# Fitting a minibinder to the helical face of a spore coat protein

The surface covered by this binder was a helical face of a spore coat protein from Bacillales, where nonpolar side chains lay among polar and charged ones. The binder was a three-helix minibinder of 78 residues. All structures and outcomes described here were computed, and none came from an experiment.

Target sequence: MTKHLGIHEALELHEYLAFKNVCLTKSALMSKLAVDEELKAILEADAETGVRHIQTLQEFFTDRGSEE

Starting binder sequence: NRERRERMKRLLSPQLPVIVSTLLSILREINPLFGMSEKEIREIAIKTAVELGKLLEPELSDKEVEELAKKAVDQQMN

Predicted complex (target, then binder):
């Protein structure tokens, strides 16, 4: 990302990142506890998606115009 | 890429308290069904936080993630 975030955007994104971490934590923990294989697969897929979303969001904080 | 890894470590450090707070909340909520001791809750929370930290920041070493996870769990259980 080469554009800077405004202060309001940064605050909203920070709150959204916290929300995504909560969701990831829930799906990851529940997948470990699930016995039903179909439910476990659903929770694992959700956790995989969550990891990718969080990594993308983290790049906005890391790459705010500093890569170039 | 040392600079990138150090930036990623600084990003993971603030996220771990959120992860750990969530883990402890869930574990304590379900505990009437499982009967876990505080020691068992701590161990599960650390193990899960380490696994999530490694998934989120694969460039960090296992020891770096473990240290961050243990610190976060212990800070919230005291």
């Amino acid at each position: 990302m080469t554009k800077h975030l405004g202060i309001h955007e940064a605050l909203e994104l920070h709150e959204y990142l916290a929300f995504k971490n909560v969701c990831l934590t829930k799906s990851a923990l529940m997948s470990k506890l699930a016995v039903d294989e179909e439910l476990k697969a659903i929770l694992e897929a959700d956790a995989e998606t969550g990891v990718r979303h969080i990594q993308t969001l983290q790049e906005f904080f890391t790459d705010r115009g500093s890569e170039e | 890429n040392r600079e990138r890894r150090e930036r990623m470590k600084r990003l993971l450090s603030p996220q771990l308290p959120v992860i750990v707070s969530t883990l402890l909340s869930i574990l304590r909520e379900i505990n009437p069904l499982f009967g876990m001791s505080e020691k068992e809750i701590r161990e599960i929370a650390i193990k899960t936080a380490v696994e999530l930290g490694k998934l989120l920041e694969p460039e960090l070493s296992d020891k770096e993630v473990e240290e961050l996870a243990k610190k976060a769990v212990d800070q919230q259980m005291n």

Each round applied one or more substitutions to the current lead, the best design up to that point. Target residues are always labelled as such, and all others belong to the binder.

## Nonpolar positions in helices 1 and 2

Round 1 tried L56F in helix 2. The starting design could not be placed reliably on the target, so none of its residues had known partners. The variant was predicted to roughly match the current lead and was set aside. Its placement was also uncertain, leaving the fit of the aromatic ring unknown.

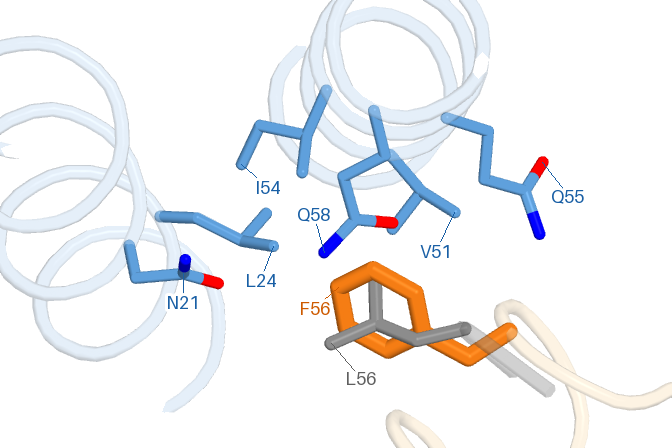
L56F is shown with the old side chain in gray, the new one in orange, and target N21, L24, V51, I54, Q55 and Q58 in blue. Throughout, dashed lines are the polar contacts of just the one model drawn; the text counts only contacts that most of the models share.

Round 2 made L27M in helix 1, exchanging a branched side chain for a more flexible one. Essentially no effect on affinity was expected, and the substitution was not kept. There was still no dependable binding geometry to interpret.

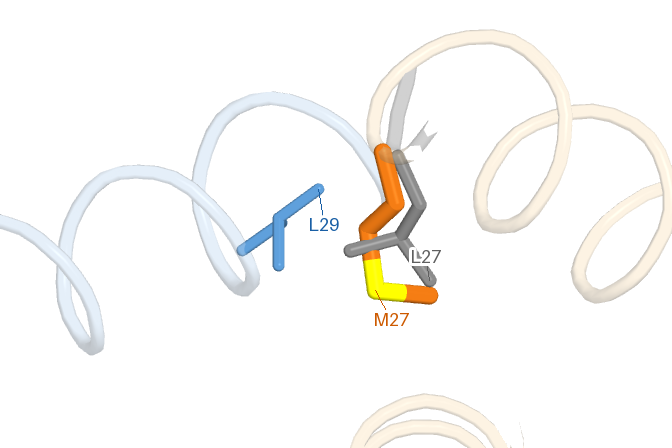
L27M is shown with target L29.

Round 3 examined L23I+I30Q+P58A, which altered helix 1 and the loop after helix 2. Predicted binding was about unchanged, so the starting design stayed. The complex remained ill defined, and opposing effects within the set could not be excluded.

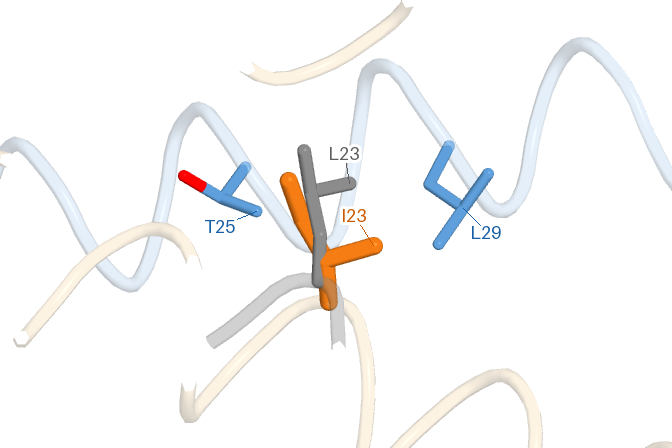
L23I is shown with target T25 and L29.

Round 4 replaced three leucines through L11F+L23V+L56A. The set was predicted to underperform the current lead and was dropped. Two side chains had shrunk and one had grown, but without a trustworthy structure none could be singled out.

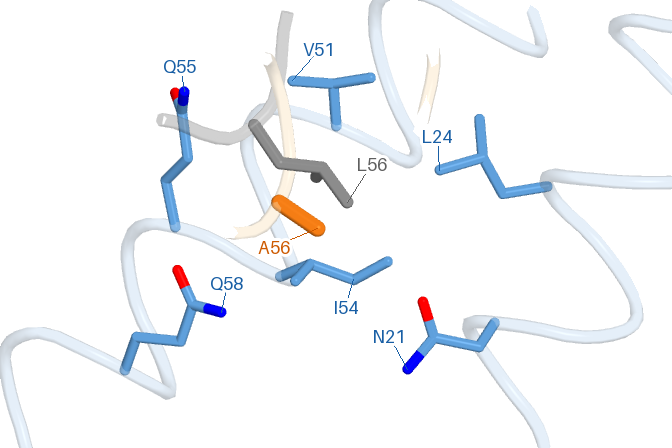
L56A is shown with target N21, L24, V51, I54, Q55 and Q58.

Round 5 tested L11P in helix 1. The computed effect on affinity was detrimental, and leucine stayed. No contacts could be assigned, but proline lacks the backbone amide hydrogen that a helix uses for hydrogen bonding, so a disturbed helix was a plausible cause.

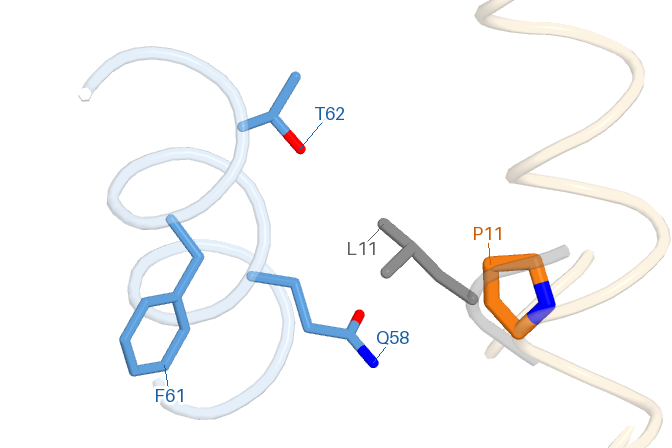
L11P is shown with target Q58, F61 and T62.

## The end of helix 2 and its surroundings

Round 6 examined L55K, putting a charged side chain in place of a helix 2 leucine with no established partners. Predicted binding was enhanced, and the variant became the current lead. The binder now took a well-defined position, with K55 resting against target V51 and its backbone hydrogen bonding to target Q55. Lysine may have suited a partly exposed site, since its carbon chain can cover a nonpolar neighbour while its charged tip stays in water.

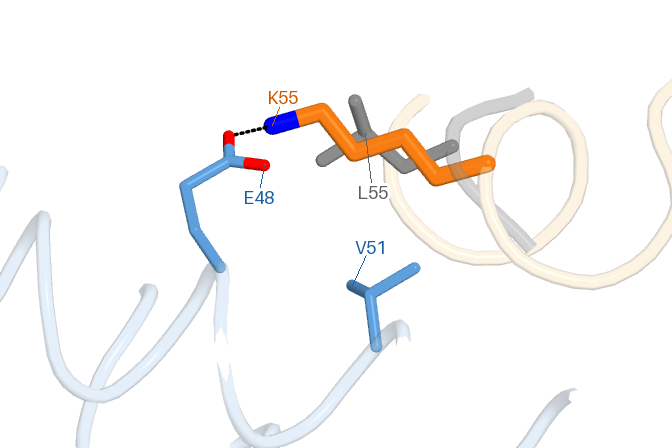
L55K is shown with target E48 and V51.

Round 7 combined I19V+L56S+E57R. I19 had lain against target N21 and T25, L56 had nestled among target L24, V51 and I54, and E57 had hydrogen bonded to target Q58. In the predictions the set fell far below the current lead, and it was discarded. The binder could no longer be placed reliably. A small polar serine facing a hydrophobic patch was a likely cost, although the shorter valine and the charge reversal could also have contributed.

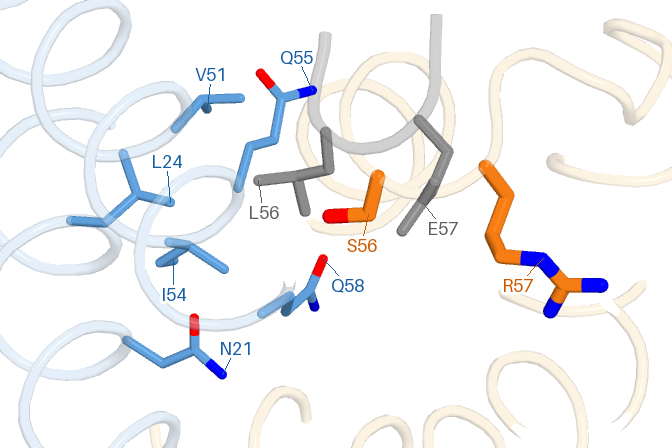
L56S+E57R is shown with target N21, L24, V51, I54, Q55 and Q58.

## The middle of helix 1

Round 8 made P14Q, replacing a proline that had no consistent contact with the target. The predicted effect on affinity was strongly beneficial, and P14Q joined L55K in the current lead. Q14 only grazed target H14, but R7 gained contact with target T62, and Q15 with target Q58. The benefit was therefore probably indirect, with removal of the proline letting helix 1 settle better along the target.

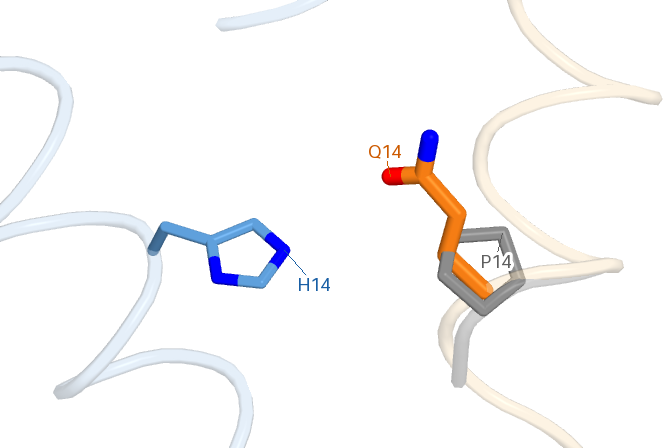
P14Q is shown with target H14.

Round 9 examined Q15M. The glutamine had touched target L17, N21 and Q58, hydrogen bonding to the latter two. Modelled binding was greatly diminished, so glutamine stayed. Methionine still reached target N21 and Q58, but lost those hydrogen bonds and the contact with target L17. Elsewhere, M8 left target T62, while L56 gained a backbone hydrogen bond to target Q55. The site apparently needed an amide to pair with the target's amides, and similar bulk was not enough.

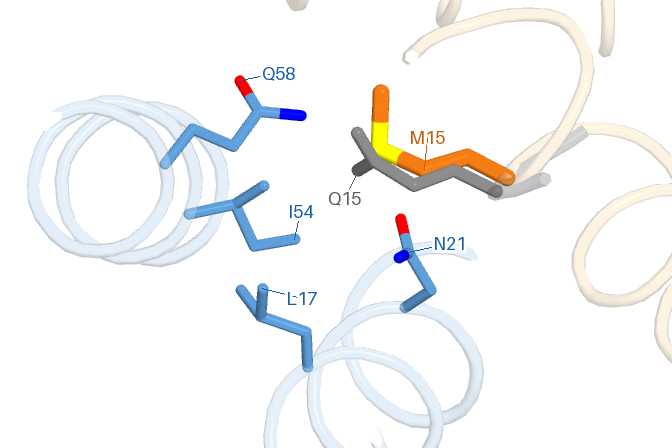
Q15M is shown with target L17, N21, I54 and Q58.

## The edge around target L29 and L33

Round 10 tried F34Y, adding a hydroxyl to a ring that leaned on target L33. The variant stood about level with the current lead in predicted binding and was not adopted. Tyrosine kept the same contact, suggesting that either ring served there.

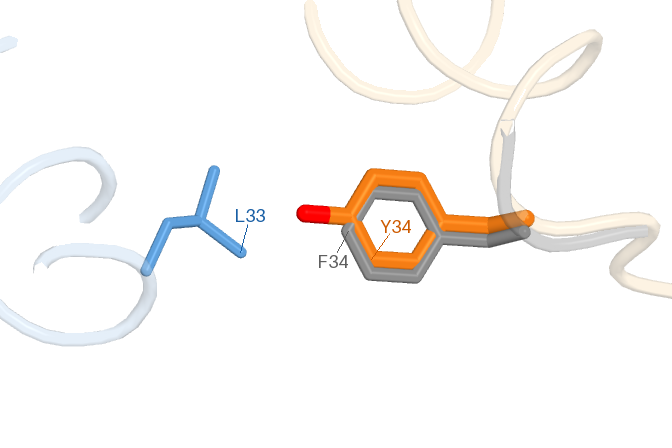
F34Y is shown with target L33.

Round 11 introduced I26W, where isoleucine had sat against target K26 and L29. The expected effect on affinity was unfavorable, and isoleucine was retained. Tryptophan reached target L29, M30 and L33 but gave up target K26, which T22 now touched. The bulky ring may have shifted the fit between the helices, so reaching farther across the target brought no advantage.

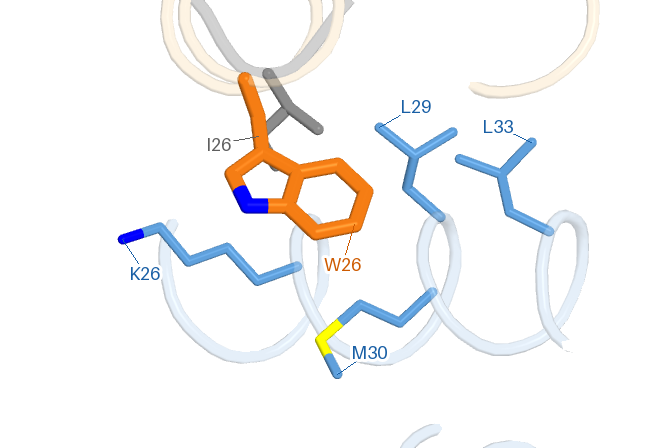
I26W is shown with target K26, L29, M30 and L33.

Round 12 examined F34Y+T48N. F34 had rested on target L33, while T48 in helix 2 had only brushed target K32. Predicted binding improved, and both substitutions entered the current lead. N48 hydrogen bonded to target K32, whereas Y34 kept only a faint contact with target L33. Because F34Y alone had been neutral, T48N probably supplied the gain, its longer side chain offering an amide oxygen to the lysine.

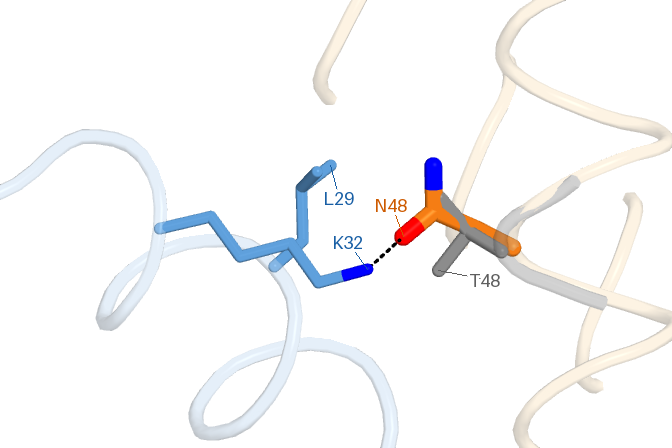
T48N is shown with target L29 and K32.

## Outlying positions and the flanks of the interface

Round 13 made V50T+D74N in helices 2 and 3, where neither residue had a lasting target partner. The pair was predicted to perform much like the current lead and was left out. The new residues did not engage the target either, which probably explained the lack of effect.

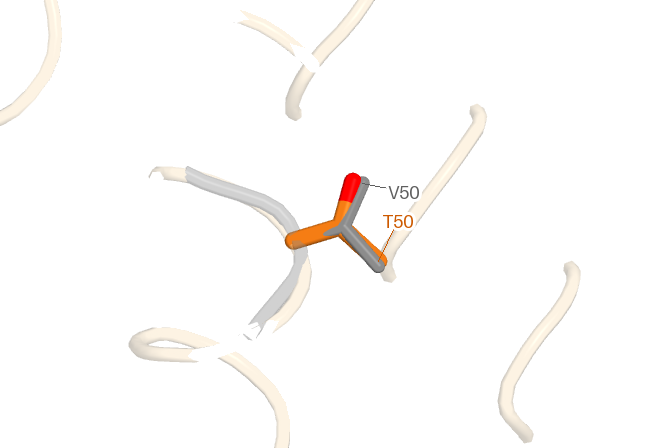
V50T is shown with no target residue near enough to be drawn.

Round 14 tested M8L+L23A in helix 1. M8 had contacted target T62, and L23 had covered target T25 and L29. The computed effect on affinity was severely detrimental, and the pair was rejected. L8 merely skimmed target R64, and A23 scarcely reached the former partners of L23. R7 lost its contact and hydrogen bond with target T62, L11 traded target Q58 for target T62, and L56 gained a backbone hydrogen bond to target Q55. Both the lost bulk at position 23 and the rearrangement around position 8 were plausible causes, and they could not be separated.

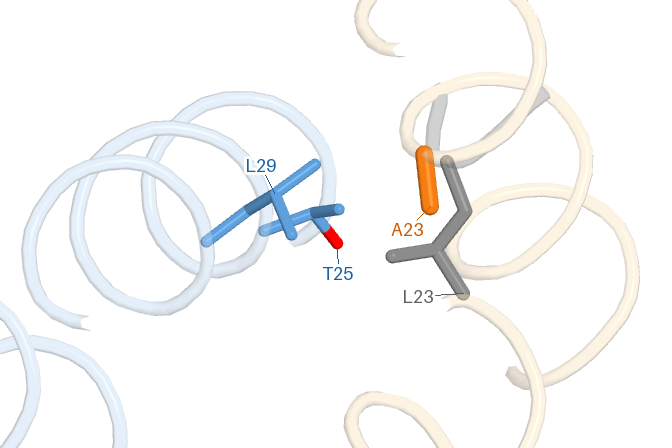
L23A is shown with target T25 and L29.

Round 15 examined P17K+R28Y+E57Q. P17 and R28 in helix 1 had made no persistent target contact, while E57 in the loop had hydrogen bonded to target Q58. Binding was predicted to strengthen, and all three were carried forward. K17 and Y28 found no regular partners, and Q57 touched target Q58 only lightly, but L56 gained a backbone hydrogen bond to that residue. V18 moved from target A18 to target N21, and R7 stopped lying against target T62 while still hydrogen bonding to its backbone. Removing another helical proline may have helped, as may the adjusted loop, but no variant isolated either change.

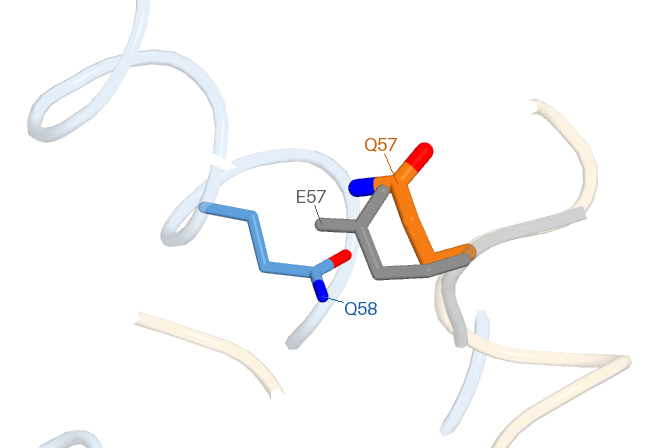
E57Q is shown with target Q58.

Round 16 tried R7Q, replacing the arginine that hydrogen bonded to the backbone of target T62. The variant was predicted to be on a par with the current lead, which was kept. Q7 lay against target T62 and S66 without that bond, and M8 lost contact with target T62. The gains and losses may have roughly cancelled.

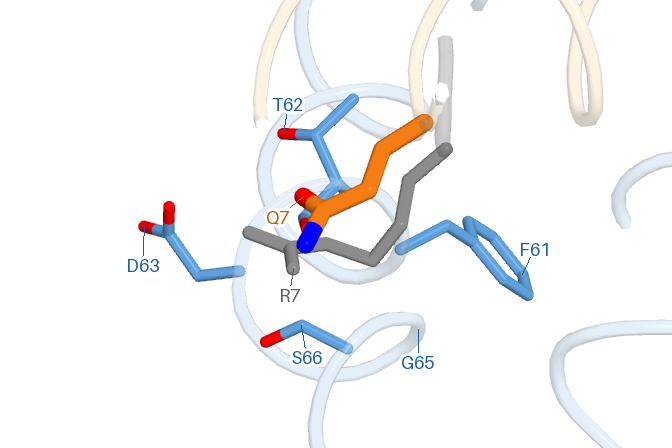
R7Q is shown with target F61, T62, D63, G65 and S66.

## The interface as a whole

The best design came from round 15 and carried P14Q+P17K+R28Y+F34Y+T48N+L55K+E57Q. It was predicted to bind far better than the starting design, with a confidently modelled interface.

Final binder sequence: NRERRERMKRLLSQQLKVIVSTLLSILYEINPLYGMSEKEIREIAIKNAVELGKKLQPELSDKEVEELAKKAVDQQMN

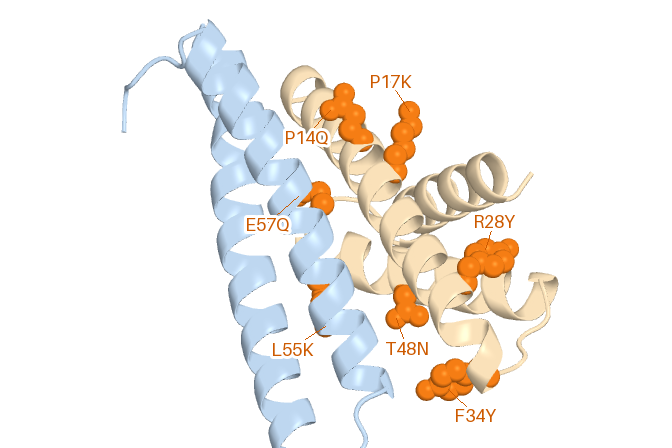
The final complex is shown with the target in pale blue, the binder in pale orange, and side chains that differ from the start as orange spheres.

The predictions favored a binder that laid aliphatic side chains from two helices across the target. On helix 1, L11 met target Q58, F61 and T62, V18 and I19 met target N21, L23 covered target T25 and L29, and I26 lay against target K26, L29 and M30. On helix 2, L52 covered target L24, T25 and A28, and L56 occupied the patch of target L24, V51 and I54.

Among polar residues, the predictions most clearly favored glutamine at position 15, hydrogen bonding to target N21 and Q58. They also favored lysine at position 55 beside target V51, and probably asparagine at position 48 facing target K32. Salt bridges from E51 to target K32 and from R4 to target D63 appeared in the final model but were never tested by substitution. Positions 7 and 34 tolerated the alternatives tried.

The predictions argued against proline in helix 1, directly at positions 11 and 14 and tentatively at 17. They also disfavored methionine at position 15 and tryptophan at 26. Every set that shrank L23 or L56 lowered predicted binding, so full-sized hydrophobic side chains appeared the safer choice there, although that evidence came only from combined substitutions.